# Shaping a minibinder against a bacterial hydrogenase maturation protease

The starting design was an 88-residue minibinder that laid two of its helices, helix 1 and helix 3, against a largely helical face of a bacterial hydrogenase maturation protease.

Target sequence: MNFENFLKDILSKYKKEEITFLGMGNPYRSDDGFGIEFVKKVKSLFQNSFTEFDNKDEVVLELCNNNDKGILIFVDVSDFEGKSGDLKILSYDEIEDIDKHFHKIPIKLYMKLLISSQKESYILAIKPKNLKSVNEPKLSEIVAVKLDEIVTRLKEFTTNER

Starting binder sequence: RRRRRRRRRRRRRRGSDARRLIKKLLKLYRRVFEDDEDDDDVDEDDIEELISLLRELIREFRDDPDLSEALREMLDAVERFRDRRRRR

Predicted structure:
């Protein structure tokens, strides 16, 4: 699903305060900081934007306990087939493999908890170019340009809404 | 008159207790796998507590087959991790 069409769809179904972004990843592993940087850039528009370092468990569980409708969008990198900087929207069913690195199960569990609580949940995934360790947060040029493009489009949709 | 579906989960006081257990599970999981994977100083008692909690949660969510399946996949992964550590 194209990101712009996905965003238009969720903005037609949810108020901004009903949309939660949860940025995942390690900002000291190059493009693995994409979700963290996304959250930083959209927090002024979507106040329910958190990183996994902001008590991610509470973010998920409080949304599960909410009786109102809601959606949680994880923002992360994924090594799906494509070119660096490509975006993909993944549903729970599209995350078929338990990560062979058994330590990455929590996103799938989080999504199942949300769905069982009648919430929607998706992953906004970007294909990384570089995941090497670095001394300071830094996205590759391709990913950084894509992030700025996404944020610009997001700002346009929320300010030009009618 | 207003007997909507608003009370689909009113019996979910048990769900509040289960949520607390899931929160504890996720915290333990982070300690064992996401924060310290490159070091073997993880306490064996933490691994056994994680296993016990997973079994309790699988039982708690037996009426939700998708969630209990995800928890079983976690349990299997944690048990394989424990077994590999013990046999190396």
């Amino acid at each position: 699903m194209n990101f712009e069409n996905f965003l238009k769809d969720i903005l037609s179904k949810y108020k901004k305060e009903e949309i939660t972004f949860l940025g995942m990843g390690n900002p000291y592993r190059s493009d693995d900081g994409f979700g963290i940087e996304f959250v930083k850039k959209v927090k002024s528009l979507f106040q329910n934007s958190f990183t996994e370092f902001d008590n991610k468990d509470e973010v998920v569980l409080e949304l599960c306990n909410n009786n109102d409708k809601g959606i949680l969008i994880f923002v992360d990198v994924s090594d799906f087939e494509g070119k660096s900087g490509d975006l993909k929207i993944l549903s729970y069913d599209e995350i078929e493999d338990i990560d062979k690195h058994f330590h990455k199960i929590p996103i799938k569990l989080y999504m199942k908890l949300l769905i069982s609580s009648q919430k929607e949940s998706y992953i906004l995934a970007i294909k990384p170019k570089n995941l090497k360790s670095v001394n300071e947060p830094k996205l590759s040029e391709i990913v950084a340009v894509k992030l700025d493009e996404i944020v610009t489009r997001l700002k346009e949709f929320t300010t030009n809404e009618r | 008159r207003r007997r909507r579906r608003r009370r689909r989960r009113r019996r979910r006081r048990r769900g509040s207790d289960a949520r607390r257990l899931i929160k504890k599970l996720l915290k333990l999981y982070r300690r064992v796998f996401e924060d310290d994977e490159d070091d073997d100083d993880v306490d064996e008692d933490d691994i056994e507590e994680l296993i016990s909690l997973l079994r309790e949660l699988i039982r708690e969510f037996r009426d939700d087959p998708d969630l209990s399946e995800a928890l079983r996949e976690m349990l299997d992964a944690v048990e394989r991790f424990r077994d590999r550590r013990r046999r190396r």

All structures and changes in binding described here were predicted by computation, and none was observed experimentally.

From helix 1, the binder's I22, L26, Y29 and F33 rested on a mostly nonpolar strip that included the target's F102, P106, Y110 and L113. Beside them, K23, R30 and E34 formed salt bridges with the target's E58, D57 and K56, respectively. From helix 3, L67, L71, M74 and F81 covered the target's L113, L109, I105 and F102. Near the start of that helix, the binder's D64 hydrogen-bonded to the target's S116, and D66 paired with the target's K112.

Each mutant was made from the best design so far, called the incumbent, and was compared with it.

## Helix 1 and the N-terminal tail

The first mutant, R30W, was favored by the calculation. In helix 1, the arginine had formed a salt bridge with the target's D57. The tryptophan lay against the target's M24, K56, H103, P106 and Y110 and hydrogen-bonded to Y110. Elsewhere, the binder's Y29 reached the target's I105, while the binder's D64 lost its bond to S116 and L67 drew away from K112.

An exposed salt bridge often contributes little, because water solvates both charges well. A broad indole ring that buried surface and still offered a hydrogen bond was probably worth more here. R30W became the incumbent.

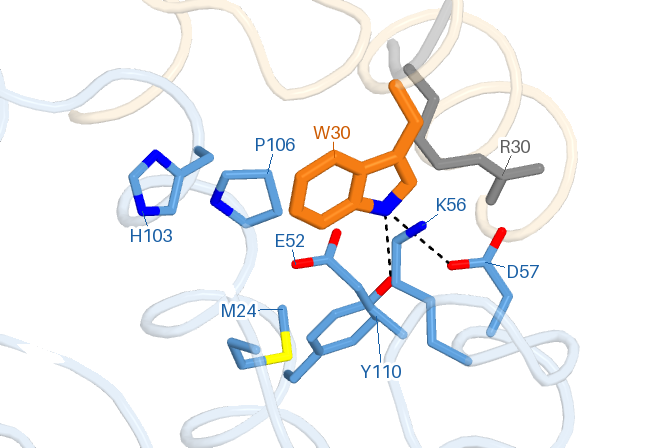
R30W among the target's M24, K56, D57, H103, P106 and Y110, with the old side chain in gray, the new one in orange and target residues in blue. Dashes in these pictures mark polar contacts in a single prediction; the text follows the consensus of the predictions, so the two can differ.

R4E left the predicted affinity about the same. Position 4 lay in the arginine-rich N-terminal tail, and neither side chain had a lasting contact with the target. A salt bridge between the binder's R19 and the target's E62 disappeared without evident cost. Reversing a charge this far from the interface seemed to matter little, and the incumbent was retained.

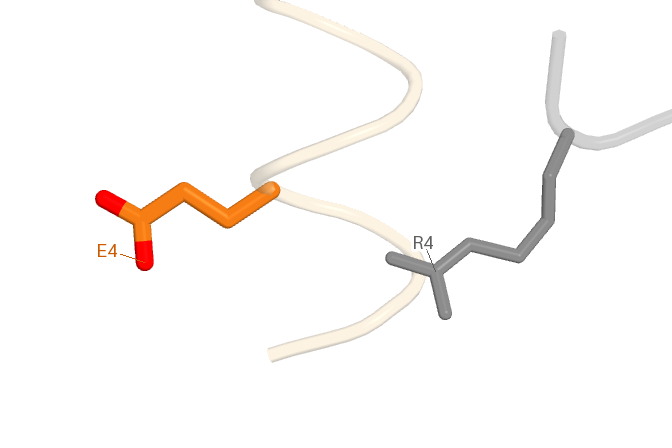
R4E, with the old binder laid onto the new pose and no target residue near enough to be drawn.

## Helix 3 and the contacts around it

With D66P, the modelled interaction got weaker. The aspartate, near the start of helix 3, had leaned against the target's K112, whereas proline only grazed K112 and S116. Proline can be accommodated in the first turn of a helix, so the lost contact, and the loss of a negative charge beside a lysine, were plausible causes. The mutation was dropped.

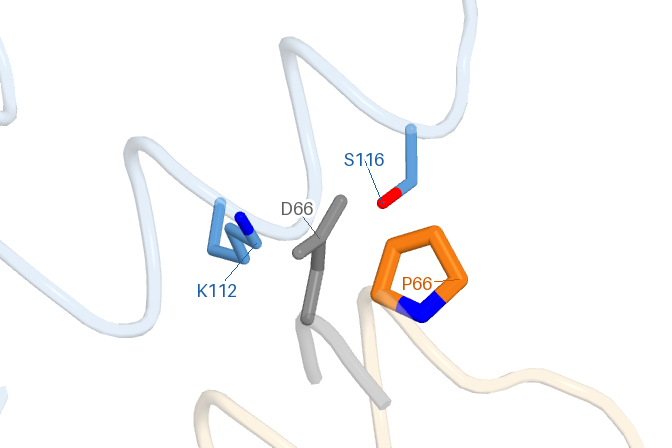
D66P beside the target's K112 and S116.

L67S was predicted to be severely damaging. The leucine in helix 3 had sat against the target's L113, and with serine there the complex could no longer be modelled with confidence. No new contacts could therefore be trusted. A small hydroxyl side chain was presumably a poor cover for a leucine surface, and it may also have loosened the binder's own core. The incumbent stood.

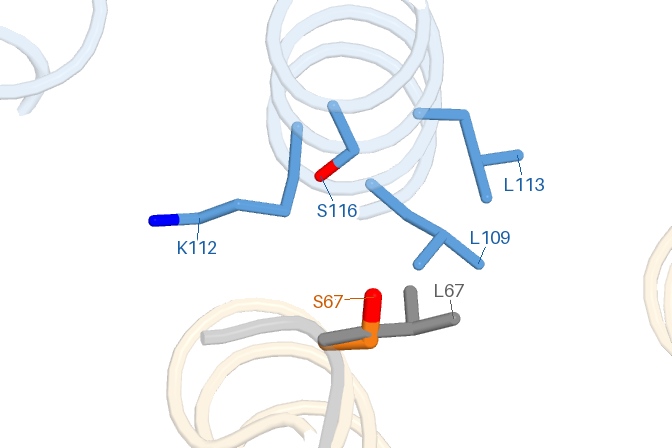
L67S with the target's L109, K112, L113 and S116.

The double mutant L71H/A77V was far inferior by the score. Both positions lay in helix 3. Histidine kept the contact that L71 had made with the target's L109. Valine pressed against the target's I98, F102 and I105, where alanine had only brushed D99, F102 and I105. The binder's L67 also regained the target's K112.

The contacts alone did not explain the decline. A polar imidazole may have been costly to bury, or the branched valine may have strained the helix, but the two effects could not be separated. Neither mutation was kept.

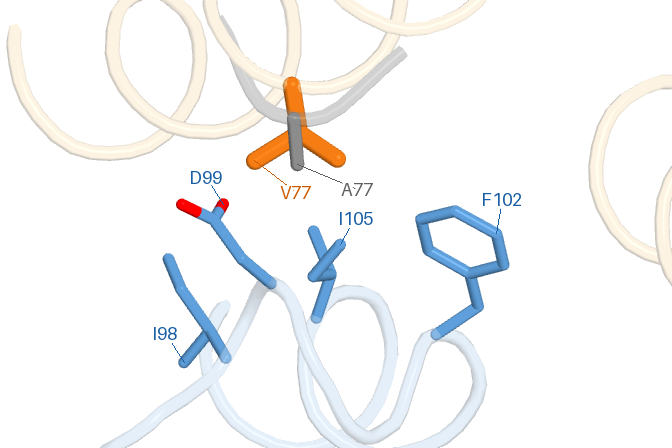
The A77V mutation of L71H/A77V, facing the target's I98, D99, F102 and I105.

For F33L/L67V, predicted affinity increased. In helix 1, leucine took over the phenylalanine's contact with the target's F102. In helix 3, valine held on to the target's L113 and also touched K112. Nearby, the binder's D64 recovered its hydrogen bond to S116, D66 formed a salt bridge with K112, and A70 settled onto L109.

Slightly smaller nonpolar side chains may have let the helices seat more closely, although neither mutation could be credited alone. Set beside L67S, the result suggested that position 67 could lose some bulk provided it stayed hydrophobic. Both mutations joined R30W in the incumbent.

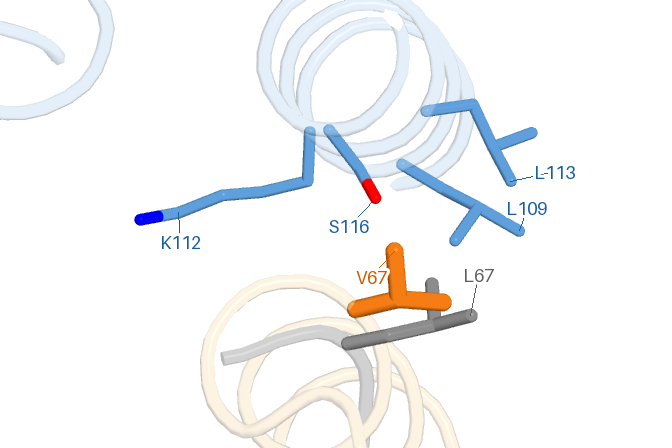
The L67V mutation of F33L/L67V, near the target's L109, K112, L113 and S116.

## The binder's loops and neighboring helix positions

R11F was predicted to be advantageous. The arginine, in the N-terminal tail, had made no persistent contact. Phenylalanine lay on the target's L61, C64 and L113, and its backbone hydrogen-bonded to S116. Its neighbors followed: the binder's R10 rested on the target's Q118, while R12 touched S117 and hydrogen-bonded to Q118. The binder's L26 lost contact with the target's P106.

The ring appeared to anchor a loose segment on a nonpolar patch, extending the interface beyond the helices. The incumbent became R11F/R30W/F33L/L67V.

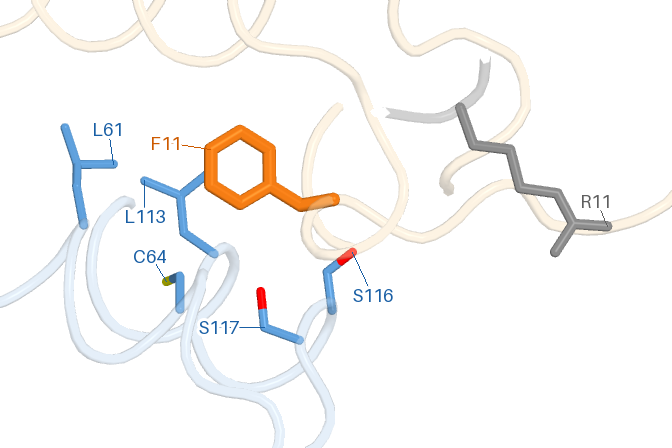
R11F with the target's L61, C64, L113, S116 and S117, the old binder being laid onto the new pose.

D64H was strongly disfavored by the calculation. The aspartate, in the loop before helix 3, had hydrogen-bonded to the target's S116, while histidine found no regular partner. The binder's D66 picked up a bond to S116, but the tail suffered: F11 lost its backbone bond to that serine, R10 left Q118, and R12 no longer rested on S117. Because the loop and the tail met at S116, a change in one plausibly disturbed the other. The aspartate was retained.

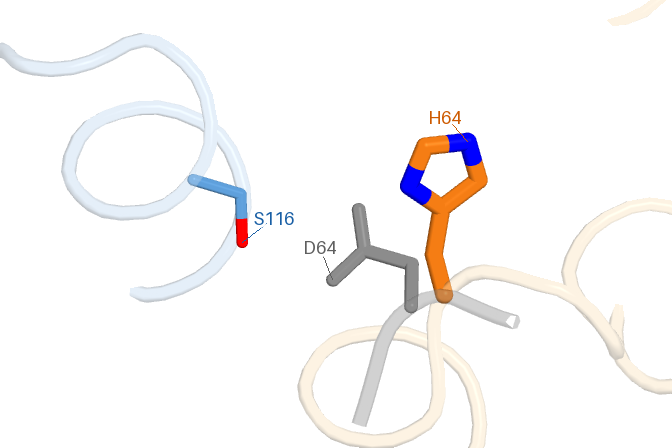
D64H next to the target's S116.

Predicted affinity decreased with A77M. In this incumbent, the alanine in helix 3 fitted against the target's F102 and I105, but methionine touched only I105. The binder's Y29 and F81 also lost their packing against F102, and L33 left the target's H103. The longer side chain probably wedged this end of the interface open, a reading compatible with the earlier mutant containing A77V, though not proved by it. Alanine stayed.

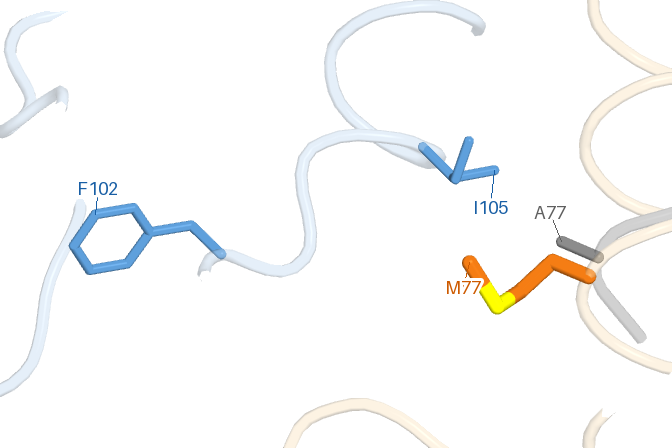
A77M beside the target's F102 and I105.

R19P made the modelled interaction much weaker. The arginine, early in helix 1, had only skimmed the target's L61 and N65, and proline was just as loosely placed near L113 and S116. The binder nevertheless shifted on the target. Its F11 came away from the target's C64 and L113, and R10 from Q118. Proline restricts the backbone and lacks an amide hydrogen, so it may have altered the start of the helix and redirected the tail. The incumbent was unchanged.

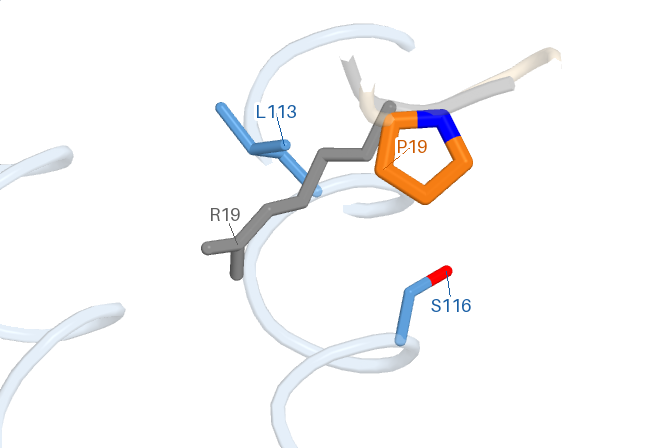
R19P near the target's L113 and S116, with the old binder laid onto the new pose.

## The central strip and its polar rim

I22Y/E73I was predicted to be highly damaging. In helix 1, I22 had covered the target's L113. In helix 3, E73 had lain against the target's I105 and K108 and formed a salt bridge with that lysine. The mutant gave no reliable binding pose. Tyrosine may have crowded the center, and isoleucine could not pair with a charge, but the blame could not be apportioned. Both mutations were discarded.

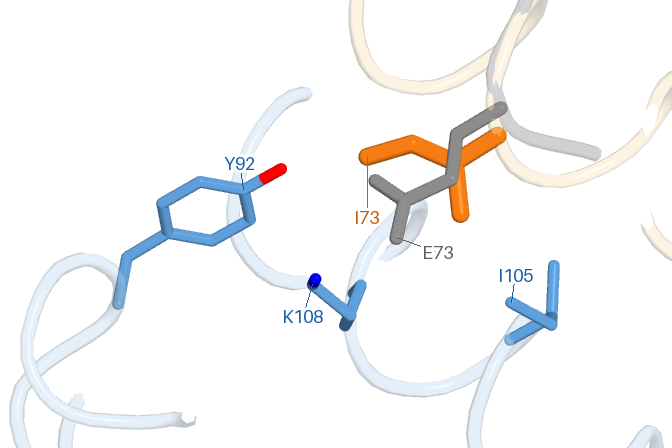
The E73I mutation of I22Y/E73I with the target's Y92, I105 and K108, the mutant being laid onto the earlier design's pose.

The calculation also strongly disfavored R12Y/E73Q. In the tail, R12 had hydrogen-bonded to the target's N67, Q118 and the backbone of S117, despite sitting near the like-charged K119. Neither the tyrosine nor the glutamine kept a stable contact, and the binder adopted a different pose. Both mutants lacking E73 had now fared badly, which hinted that its salt bridge with the target's K108 mattered, but each carried a second mutation that could have been responsible. The incumbent remained.

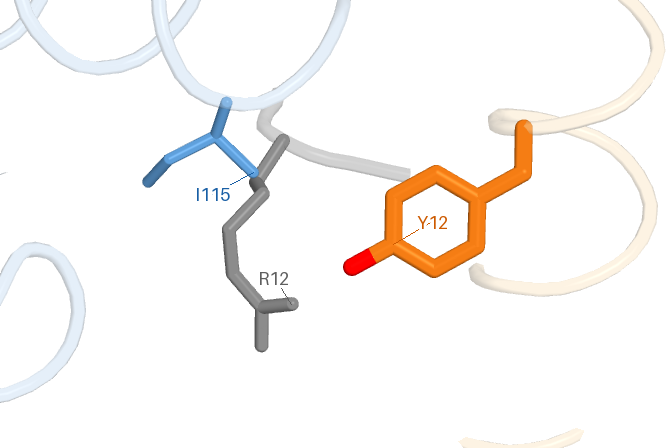
The R12Y mutation of R12Y/E73Q near the target's I115, with the old binder laid onto the new pose.

D64N was inferior by the score. Asparagine preserved the loop's hydrogen bond to the target's S116, yet the binder's F11 lost the target's L61 and C64, and R10 lost Q118. That hydrogen bond was evidently not enough. Both replacements of the binder's D64 removed a negative charge and loosened the arginine-rich tail, so the carboxylate may have helped hold the tail in place. D64N was not carried forward.

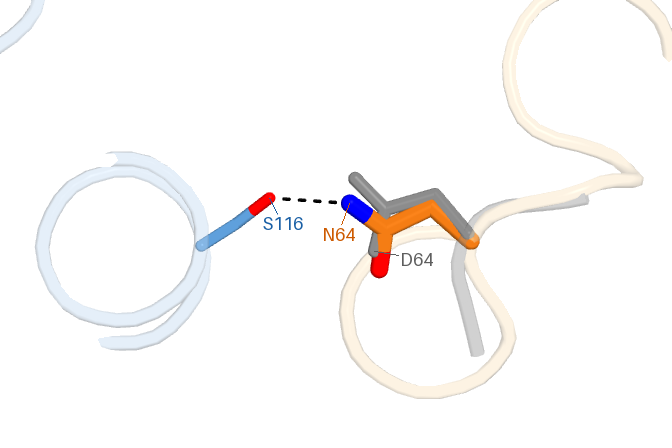
D64N beside the target's S116.

Y29V was predicted to be tolerated, with no clear change in affinity. The tyrosine in helix 1 had hydrogen-bonded to the backbone of the target's F102 and contacted F102, I105 and P106. Valine kept only P106. The binder's W30 lost a hydrogen bond to D57 and L33 left H103, while A70 reached the target's Y92 and the binder's E69 came near the like-charged D93. The contacts did not explain why these losses cost so little. With no gain, the incumbent kept its tyrosine.

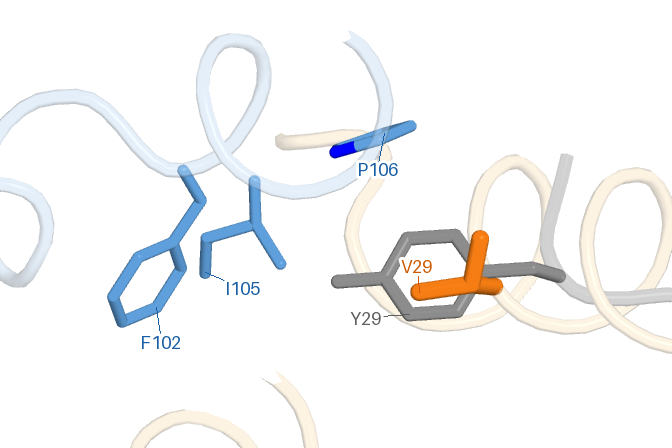
Y29V against the target's F102, I105 and P106.

With R19Y, predicted affinity fell sharply. Tyrosine packed against the target's L61, which arginine had scarcely reached, and the binder's L26 regained P106. However, the binder's F11 was displaced from the target's L61 and C64, and R10 left Q118. The two rings may have competed for L61. As with proline at this position, the likely cost lay in disturbing the tail, and the mutation was rejected.

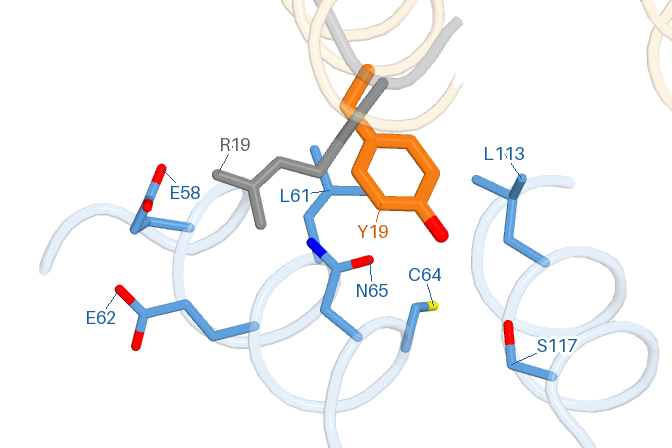
R19Y among the target's E58, L61, E62, C64, N65, L113 and S117.

## The resulting interface

The best design overall was R11F/R30W/F33L/L67V. It was far superior to the starting design by the score, and its interface was predicted with confidence.

Final binder sequence: RRRRRRRRRRFRRRGSDARRLIKKLLKLYWRVLEDDEDDDDVDEDDIEELISLLRELIREFRDDPDVSEALREMLDAVERFRDRRRRR

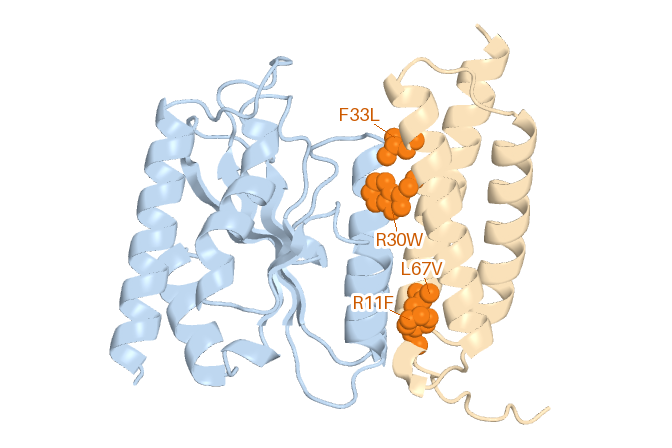
The final complex, with the target in pale blue, the binder in pale orange and the side chains that differ from the start as orange spheres.

The predictions favored a binder that covered the target's nonpolar strip from F102 to L113 and placed an aromatic ring at each end: W30 against P106 and Y110, and F11 on L61, C64 and L113. Between them, the binder's I22, L26, L33, V67, L71 and M74 supplied aliphatic packing, though most were not tested singly. Position 67 was best kept hydrophobic and position 77 small, while position 29 accepted valine as well as tyrosine.

At the rim, the calculations favored aspartate at binder position 64, facing the target's S116, and at 66, facing K112. Support for E73 opposite the target's K108, and for R12 beside Q118, was less direct. The changes to avoid, by these predictions, were a small polar residue at 67, extra bulk at 77, proline at 19 or 66, and replacements at 19 or 64 that unseated the tail, even when they made a reasonable contact of their own.